Side chains at the interface of a minibinder and a DUF6378 protein

An arginine projected from a helix in the middle of the binding site, between a hydrophobic stretch of helical surface and a long loop. It belonged to the target, a DUF6378 domain-containing protein from Hyphomicrobiales.

Target sequence: MSPEIYCSGCAKKASACDCGDVAVKPVRVTILEEGAGLTNGSRDASYGPPKVNLACSGELKAVFRKHMRRQLSAGELEAIDMVLTKVGRVATSPKPVRDTYVDGATYFAIAGEIALDVS

The starting binder was an 86-residue minibinder: SPPSVAELLRFLDHLVREILSYAAFFPGVPRGQFAVPGDAREDVEWLAEELAEVDPEAAERFRRIIESKDADALREFLREARRRHQ

Predicted structure:
Amino acid sequence: MSPEIYCSGCAKKASACDCGDVAVKPVRVTILEEGAGLTNGSRDASYGPPKVNLACSGELKAVFRKHMRRQLSAGELEAIDMVLTKVGRVATSPKPVRDTYVDGATYFAIAGEIALDVS
Amino acid sequence: SPPSVAELLRFLDHLVREILSYAAFFPGVPRGQFAVPGDAREDVEWLAEELAEVDPEAAERFRRIIESKDADALREFLREARRRHQ
């Protein structure tokens, strides 16, 4: 089953879009395109209680290390830790925040670039 | 409930690493500076408040460092915190 297609210009469903020139893209593509640039989260967004968020981040990083089968370079590991920080915010946020996903995808691409350029 | 000192130090470590990694990995942050990612802003404010309950002078230094965006000062702040409570 394909994900719902939305107009990138007006955020309406493709079937309801009345923008003449706007390409219709899956949300996953728009997230990846935005991740190529520098991002900051919304000042008004809530990401859940800081104590819970920070504890979740630490626990995720500990579990990752427990199951590692290879020694990641310092750069790759730092980028992965940043992915896990953003995943933790997904878990603790009361509502989805687009920037959390954009940043997470960007850090994962960075981790992959580091890992594949060396190996 | 408020965090223990040990928890507070772990949270400081995670948060400072996030801020410095953002500066290192993303373009647009000037050399020698950092920017607080938007989704870390509430965590920074909360940490400063909790730090003020156990060490008001450290909390004031932390707030000044955040305001100045001085990356070297932030690194030194974390090193000092680790040294005092190791």
């Amino acid at each position: 089953m394909s994900p719902e297609i939305y107009c990138s210009g007006c955020a309406k469903k493709a079937s309801a879009c009345d923008c003449g020139d706007v390409a219709v893209k899956p949300v996953r593509v728009t997230i990846l395109e935005e991740g190529a640039g520098l991002t900051n989260g919304s000042r008004d967004a809530s990401y859940g209680p800081p104590k819970v968020n920070l504890a979740c981040s630490g626990e995720l990083k500990a579990v990752f290390r427990k199951h590692m089968r290879r020694q990641l370079s310092a750069g790759e590991l730092e980028a992965i830790d940043m992915v896990l920080t953003k995943v933790g915010r997904v878990a603790t946020s009361p509502k989805p925040v687009r920037d959390t996903y954009v940043d997470g995808a960007t850090y994962f691409a960075i981790a992959g670039e580091i890992a594949l350029d060396v190996s | 409930s408020p965090p223990s000192v040990a928890e507070l130090l772990r949270f400081l470590d995670h948060l400072v690493r996030e801020i410095l990694s953002y500066a290192a990995f993303f373009p647009g942050v000037p050399r020698g500076q950092f920017a607080v990612p938007g989704d870390a802003r509430e965590d920074v404010e909360w940490l400063a408040e909790e730090l003020a309950e156990v060490d008001p002078e450290a909390a004031e230094r932390f707030r000044r460092i955040i305001e100045s965006k001085d990356a070297d000062a932030l690194r030194e702040f974390l090193r000092e915190a680790r040294r005092r409570h190791q």

All structures and outcomes here came from computational prediction of the interface, not from measurement.

That arginine was the target's R89, and the binder's E18, D39 and D43 all formed salt bridges with it. On one side, the binder's F11 and W46 lay against the target's K51 and L54. On the other, the binder's F25 met the target's A79, Y107, I110 and I114. Each step mutated the best design so far, the incumbent, and was compared with it. Mutations always refer to the binder.

Step 1, S1D/E18V, was likely very detrimental to binding, and no reliable pose emerged. The N-terminal S1 had hydrogen-bonded to the target's K51, while E18, in the first helix, had rested on M82 and paired with K86 and R89. Valine cannot form salt bridges, a plausible cause, though the two mutations were not separated.

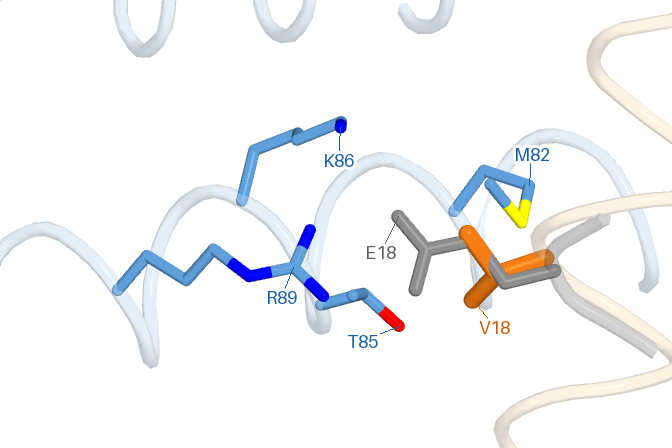
E18V overlaid on the earlier pose near the target's M82, K86 and R89, with the old side chain gray, the new one orange and target residues blue. The close-ups each come from a single predicted structure, whose polar contacts are dashed; the text goes by what most predictions agree on, which may be fewer bonds.

In step 2, the H14N/A40G variant was predicted to bind more tightly, and it became the incumbent. H14, in the first helix, had lain on the target's G58 and hydrogen-bonded to K61. The smaller asparagine kept the K61 bond and added bonds to S57 and the backbone of L54, as suits an amide that both donates and accepts. Position 40 only grazed the target's R89 before and after. Elsewhere, the binder's L15 settled onto the target's L54, while E18 lost its salt bridge to K86.

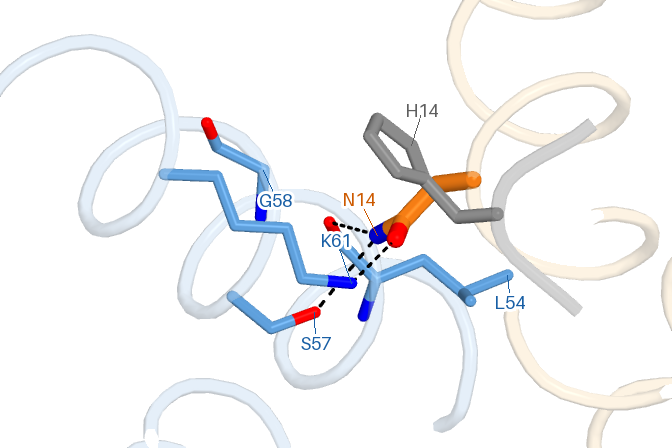
H14N beside the target's L54, S57, G58 and K61.

For step 3, P2G/F25Y, predicted binding deteriorated sharply. Position 2 hardly met the target either way. F25, in the first helix, had packed against the target's E78, A79, Y107 and I110, but tyrosine kept only I110, and the pose shifted. Its hydroxyl may have been hard to accommodate in this largely nonpolar pocket.

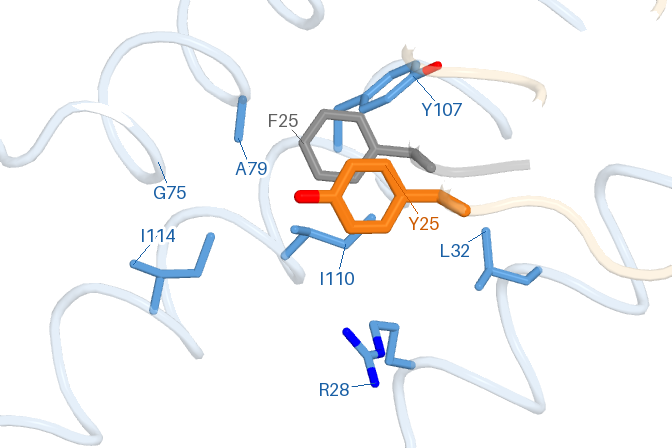
F25Y among the target's A79, Y107, I110 and I114.

Given F11Y/D43V in step 4, the model expected greatly diminished binding and could not place the binder with confidence. F11, in the first helix, had covered the target's K51, L54 and A55. D43, in the second, had hydrogen-bonded to N53 and paired with R89. Either adding a hydroxyl at a hydrophobic contact or removing the carboxylate could have been responsible.

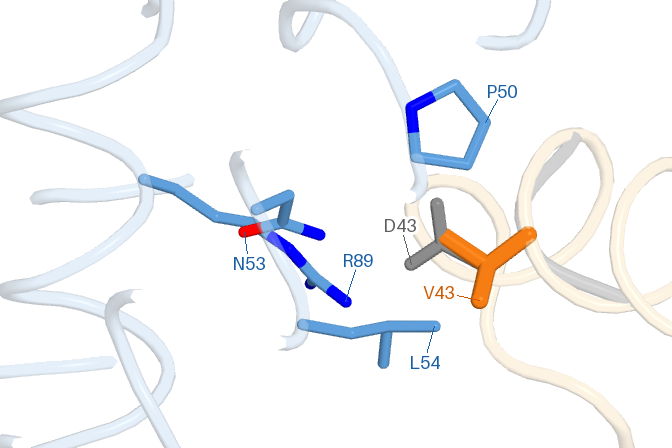
D43V overlaid on the earlier pose near the target's P50, N53, L54 and R89.

As I read the prediction, step 5, F11I/P37A, was a loss for binding. Isoleucine reached only the target's L54, giving up K51 and A55, and the binder's Y22 lost its bond to the backbone of the target's T39. Loop position 37 stayed at the fringe of the target's N40, so reduced packing at 11 seemed the likelier cause.

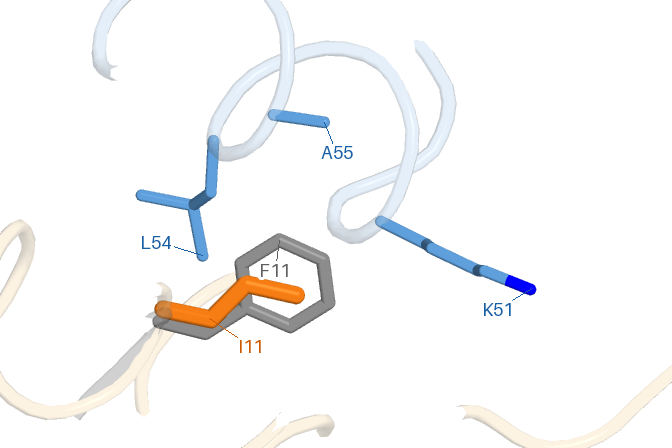
F11I against the target's K51, L54 and A55.

When P3L/D39N was introduced in step 6, predicted binding was severely weakened, with no dependable pose. P3 had only brushed the target's K51. D39, early in the second helix, had packed on the target's Y47 and formed salt bridges with K86 and R89. Asparagine has a similar shape without the charge, which suggested that the charge mattered, although P3L may have contributed.

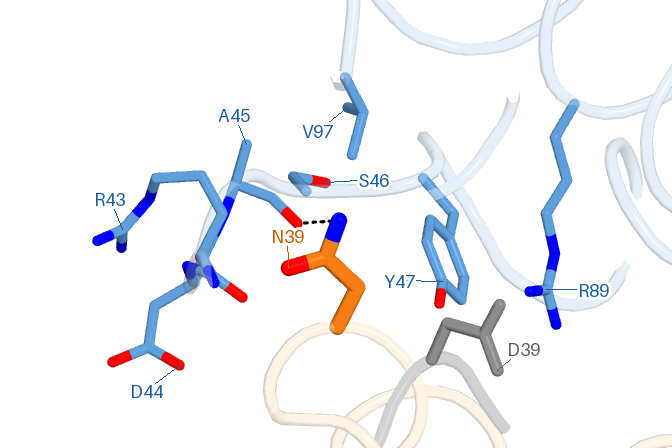
D39N near the target's R43, Y47 and R89.

Step 7, F11V, was likely highly detrimental to binding, and the binder found no convincing position. This single mutation showed that hydrophobicity alone was insufficient. Valine was probably too short to span the target's K51, L54 and A55, and its branching next to the backbone suits helices poorly.

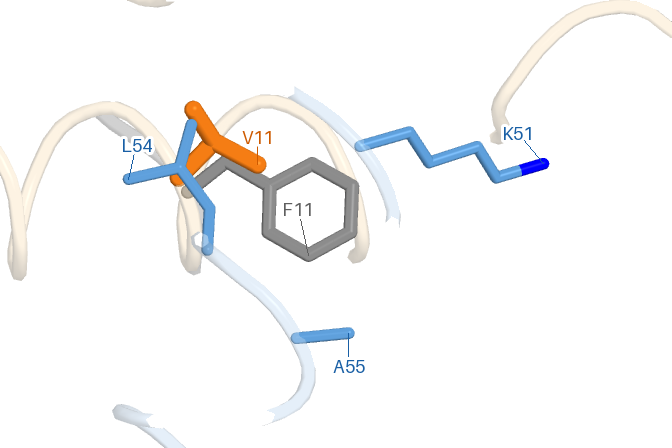
F11V overlaid on the earlier pose by the target's K51, L54 and A55.

In step 8, the F25W/E42Y variant was expected to bind far less tightly, and its pose was unresolved. E42, in the second helix, had made only glancing contact with the target's G48 and P50. Tryptophan may have overfilled the pocket that F25 occupied between the target's A79 and I110, but a cost from the new tyrosine could not be excluded.

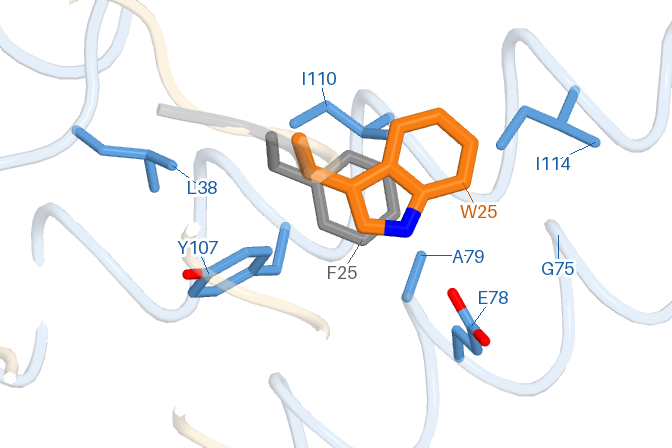
F25W overlaid on the earlier pose among the target's A79, Y107, I110 and I114.

For step 9, S21D/F25G, computed binding fell steeply. S21, in the first helix, had rested on the target's M82, and aspartate there brought a negative charge close to E78 and D81. Glycine at 25 left the pocket nearly empty, scarcely reaching the target's Y107 and I110. Repulsion and lost packing may both have counted.

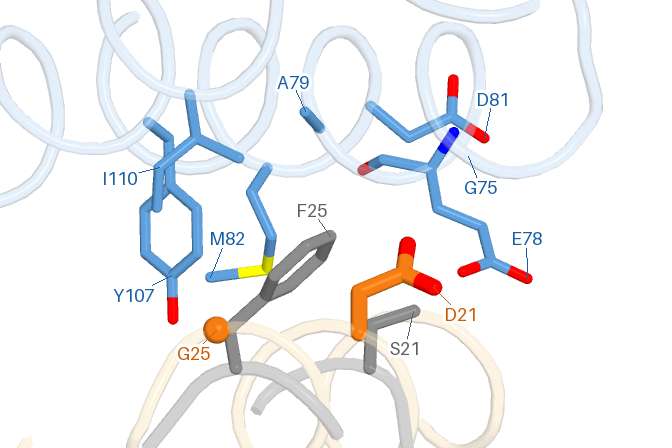
S21D and F25G facing the target's E78, D81, M82, Y107 and I110.

Given D39Y in step 10, the model expected much poorer binding and offered no trustworthy pose. Here the loss belonged to position 39 alone. A bulky neutral ring could not reproduce the salt bridges to the target's K86 and R89, and a need for negative charge would also fit the earlier D39N result.

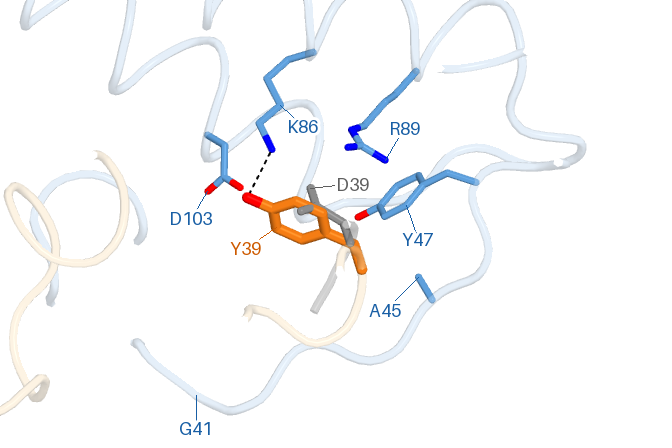
D39Y near the target's Y47, K86 and R89.

To my eye, step 11, P37Q/G38D, was a predicted gain for binding, and both mutations were carried forward. Where proline had hardly touched the target, glutamine hydrogen-bonded to the target's K86, D103 and the backbone of T39. Its long neutral amide could serve partners of either charge. At the start of the second helix, D38 traded glycine's backbone bond with the target's N40 for packing on G41 and a hydrogen bond to Y47.

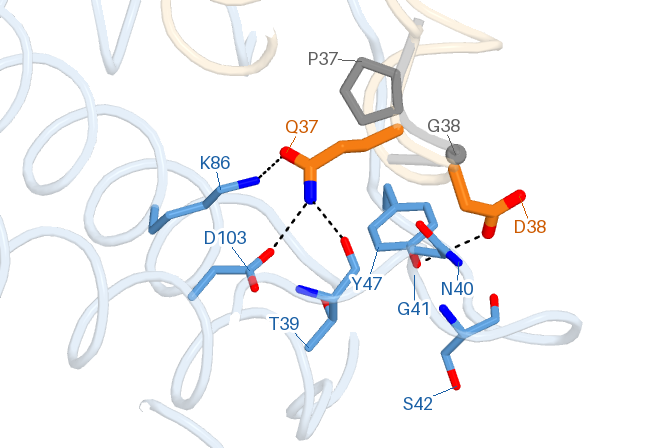
P37Q and G38D beside the target's T39, N40, Y47, K86 and D103.

When S21L/Q37R was introduced in step 12, modelled binding was greatly weakened and no pose was convincing. Arginine replaced the amide that had bonded to the target's T39, K86 and D103, and its charge might have been repelled by K86. Leucine might equally have crowded the target's M82, where serine had fitted.

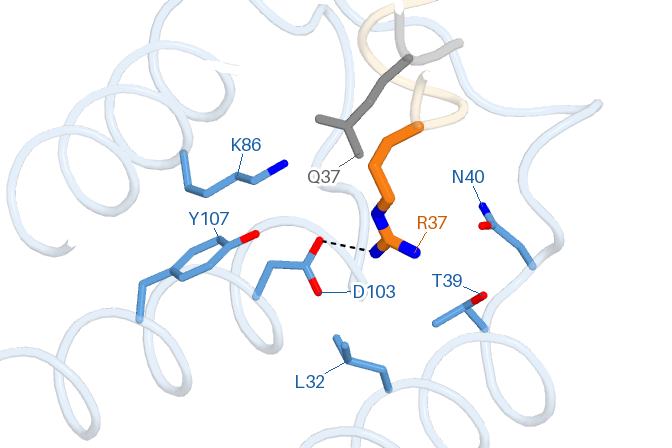
Q37R near the target's T39, K86 and D103.

Step 13, F26K/D38G, was likely beneficial for binding, and it gave the new incumbent. In the loop after the first helix, F26 had simply packed on the target's L38. Lysine, a hydrocarbon stem with a polar tip, kept that packing and added hydrogen bonds to N40 and the L38 backbone. The restored G38 gave up the target's G41 and Y47 but regained its backbone bond with N40, and the binder's Q37 added a bond to T39. Neither mutation could be credited alone.

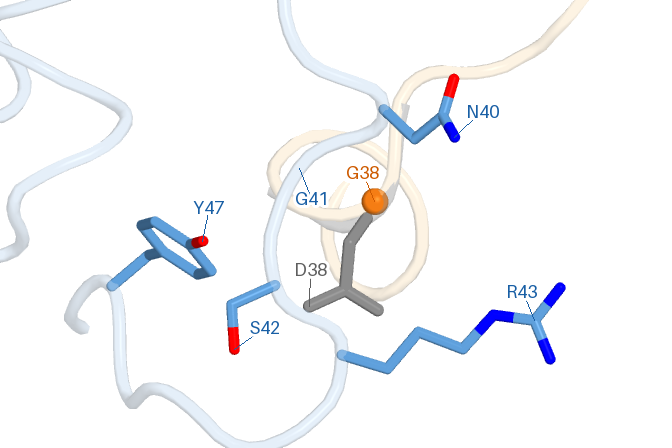
D38G beside the target's N40, G41 and Y47.

In step 14, the F25I/W46F variant was predicted to bind much less tightly, with no reliable placement. F25 had by then reached the target's I114 as well, and W46, in the second helix, had covered P50, K51 and L54. Both replacements were hydrophobic but smaller, so either might have left its patch underfilled.

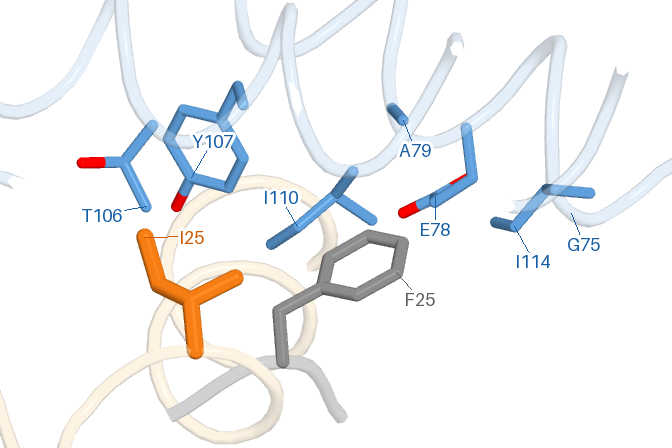
F25I among the target's A79, Y107, I110 and I114.

For step 15, F11L, predicted binding persisted about unchanged, and the incumbent kept its phenylalanine. Leucine held the target's L54 and A55 but lost K51, which formed a salt bridge with the binder's E7 instead. Leucine branches farther from the backbone than valine or isoleucine, which may explain why it was tolerated.

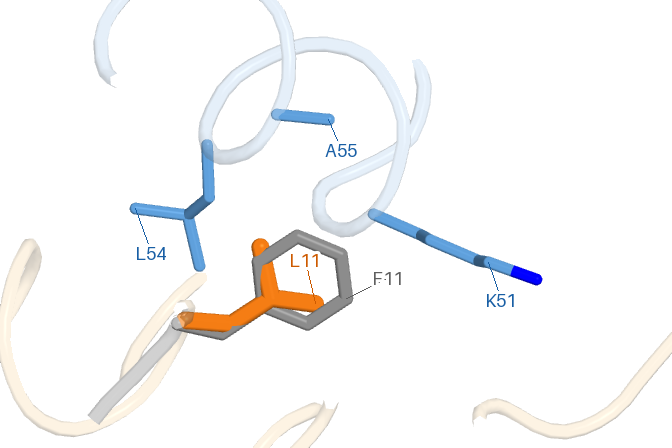
F11L against the target's K51, L54 and A55.

Given N14K in step 16, the model expected greatly diminished binding and settled on no clear pose. Asparagine had bonded to the target's S57, K61 and L54 backbone. Lysine is longer, cannot accept hydrogen bonds through its charged tip, and would face the like charge of K61. Together with the earlier histidine, this pointed to a preference for a compact, neutral polar group.

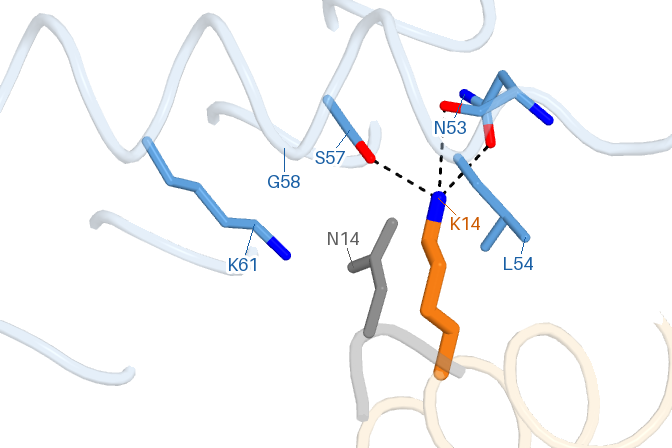
N14K near the target's L54, S57 and K61.

As I see it, step 17, G40A, was a computed gain for binding, and it was kept. Both residues merely skimmed the target's R89, so the contacts did not explain the result. Alanine may have steadied the second helix, which carried D39 and D43. This reversal also suggested that H14N had supplied the gain in step 2, although the background had since changed.

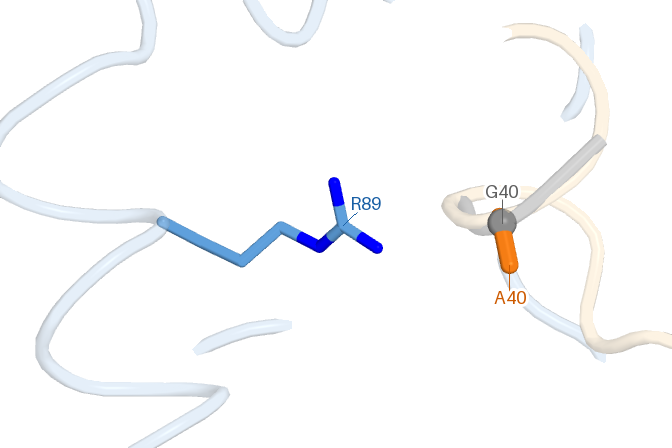
G40A next to the target's R89.

When F11V/E18Q was introduced in step 18, predicted binding was much weakened. Valine touched only the target's L54. Glutamine still packed on M82 and T85 but lost the salt bridge to R89, and the binder's Y22, F25 and K26 lost some packing too. Because F11V had been very costly by itself, the share due to E18Q remained unknown.

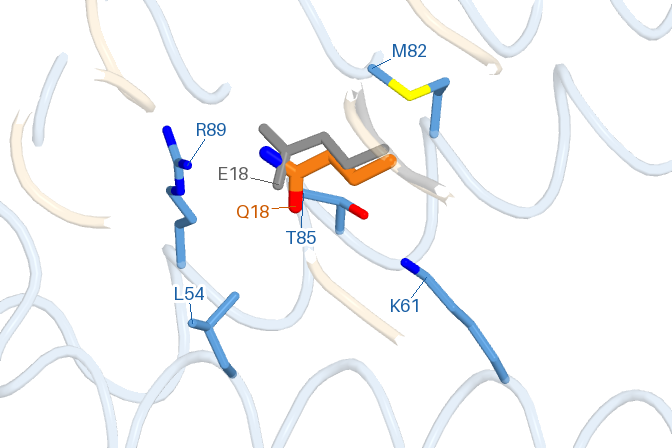
E18Q near the target's M82, T85 and R89, with the old binder overlaid on the new pose.

Step 19, E18R, was likely very detrimental to binding. Arginine preserved the packing on the target's M82 and T85 but put a positive charge beside R89, and the binder's L15 lost contact with L54. With the local packing retained, charge was the natural explanation, consistent with the valine and glutamine variants.

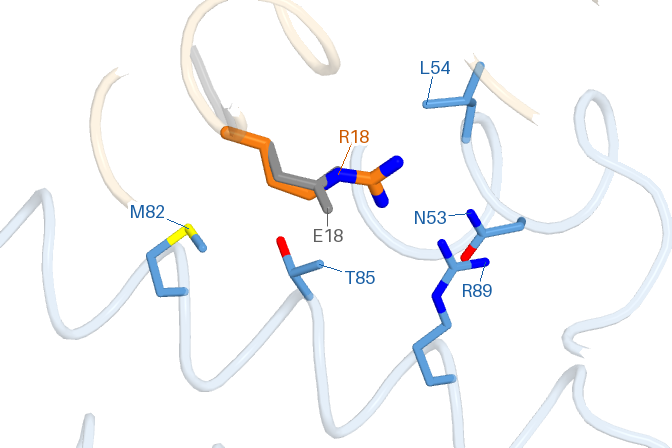
E18R facing the target's M82, T85 and R89.

The best design overall was the incumbent from step 17. It differed from the start by H14N/F26K/P37Q, had a confidently modelled interface, and was predicted to bind far better.

Final sequence: SPPSVAELLRFLDNLVREILSYAAFKPGVPRGQFAVQGDAREDVEWLAEELAEVDPEAAERFRRIIESKDADALREFLREARRRHQ

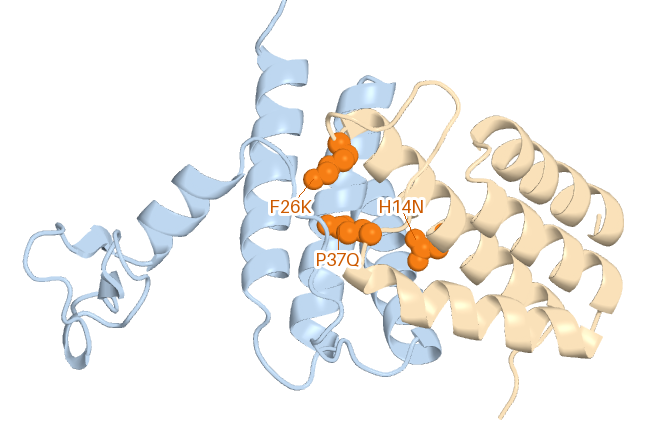
The whole final complex, with the target pale blue, the binder pale orange and the side chains that differ from the start as orange spheres.

For this target, the predictions favored acidic residues around its R89: glutamate at binder position 18, aspartate at 39 and, on less direct evidence, aspartate at 43. They favored phenylalanine or leucine at 11 over the target's L54 and A55, with W46 retained alongside. Phenylalanine at 25 appeared best for the pocket at the target's A79, Y107, I110 and I114, though it was never mutated alone. The preferred polar contacts came from asparagine at 14, glutamine at 37 and lysine at 26, supported by serine at 21, glycine at 38 and alanine at 40. The predictions argued against valine at 11, positive charge at 14 or 18, and tyrosine at 39. More tentatively, they discouraged isoleucine at 11, acid or bulk at 21, arginine at 37, and any resizing of the ring at 25.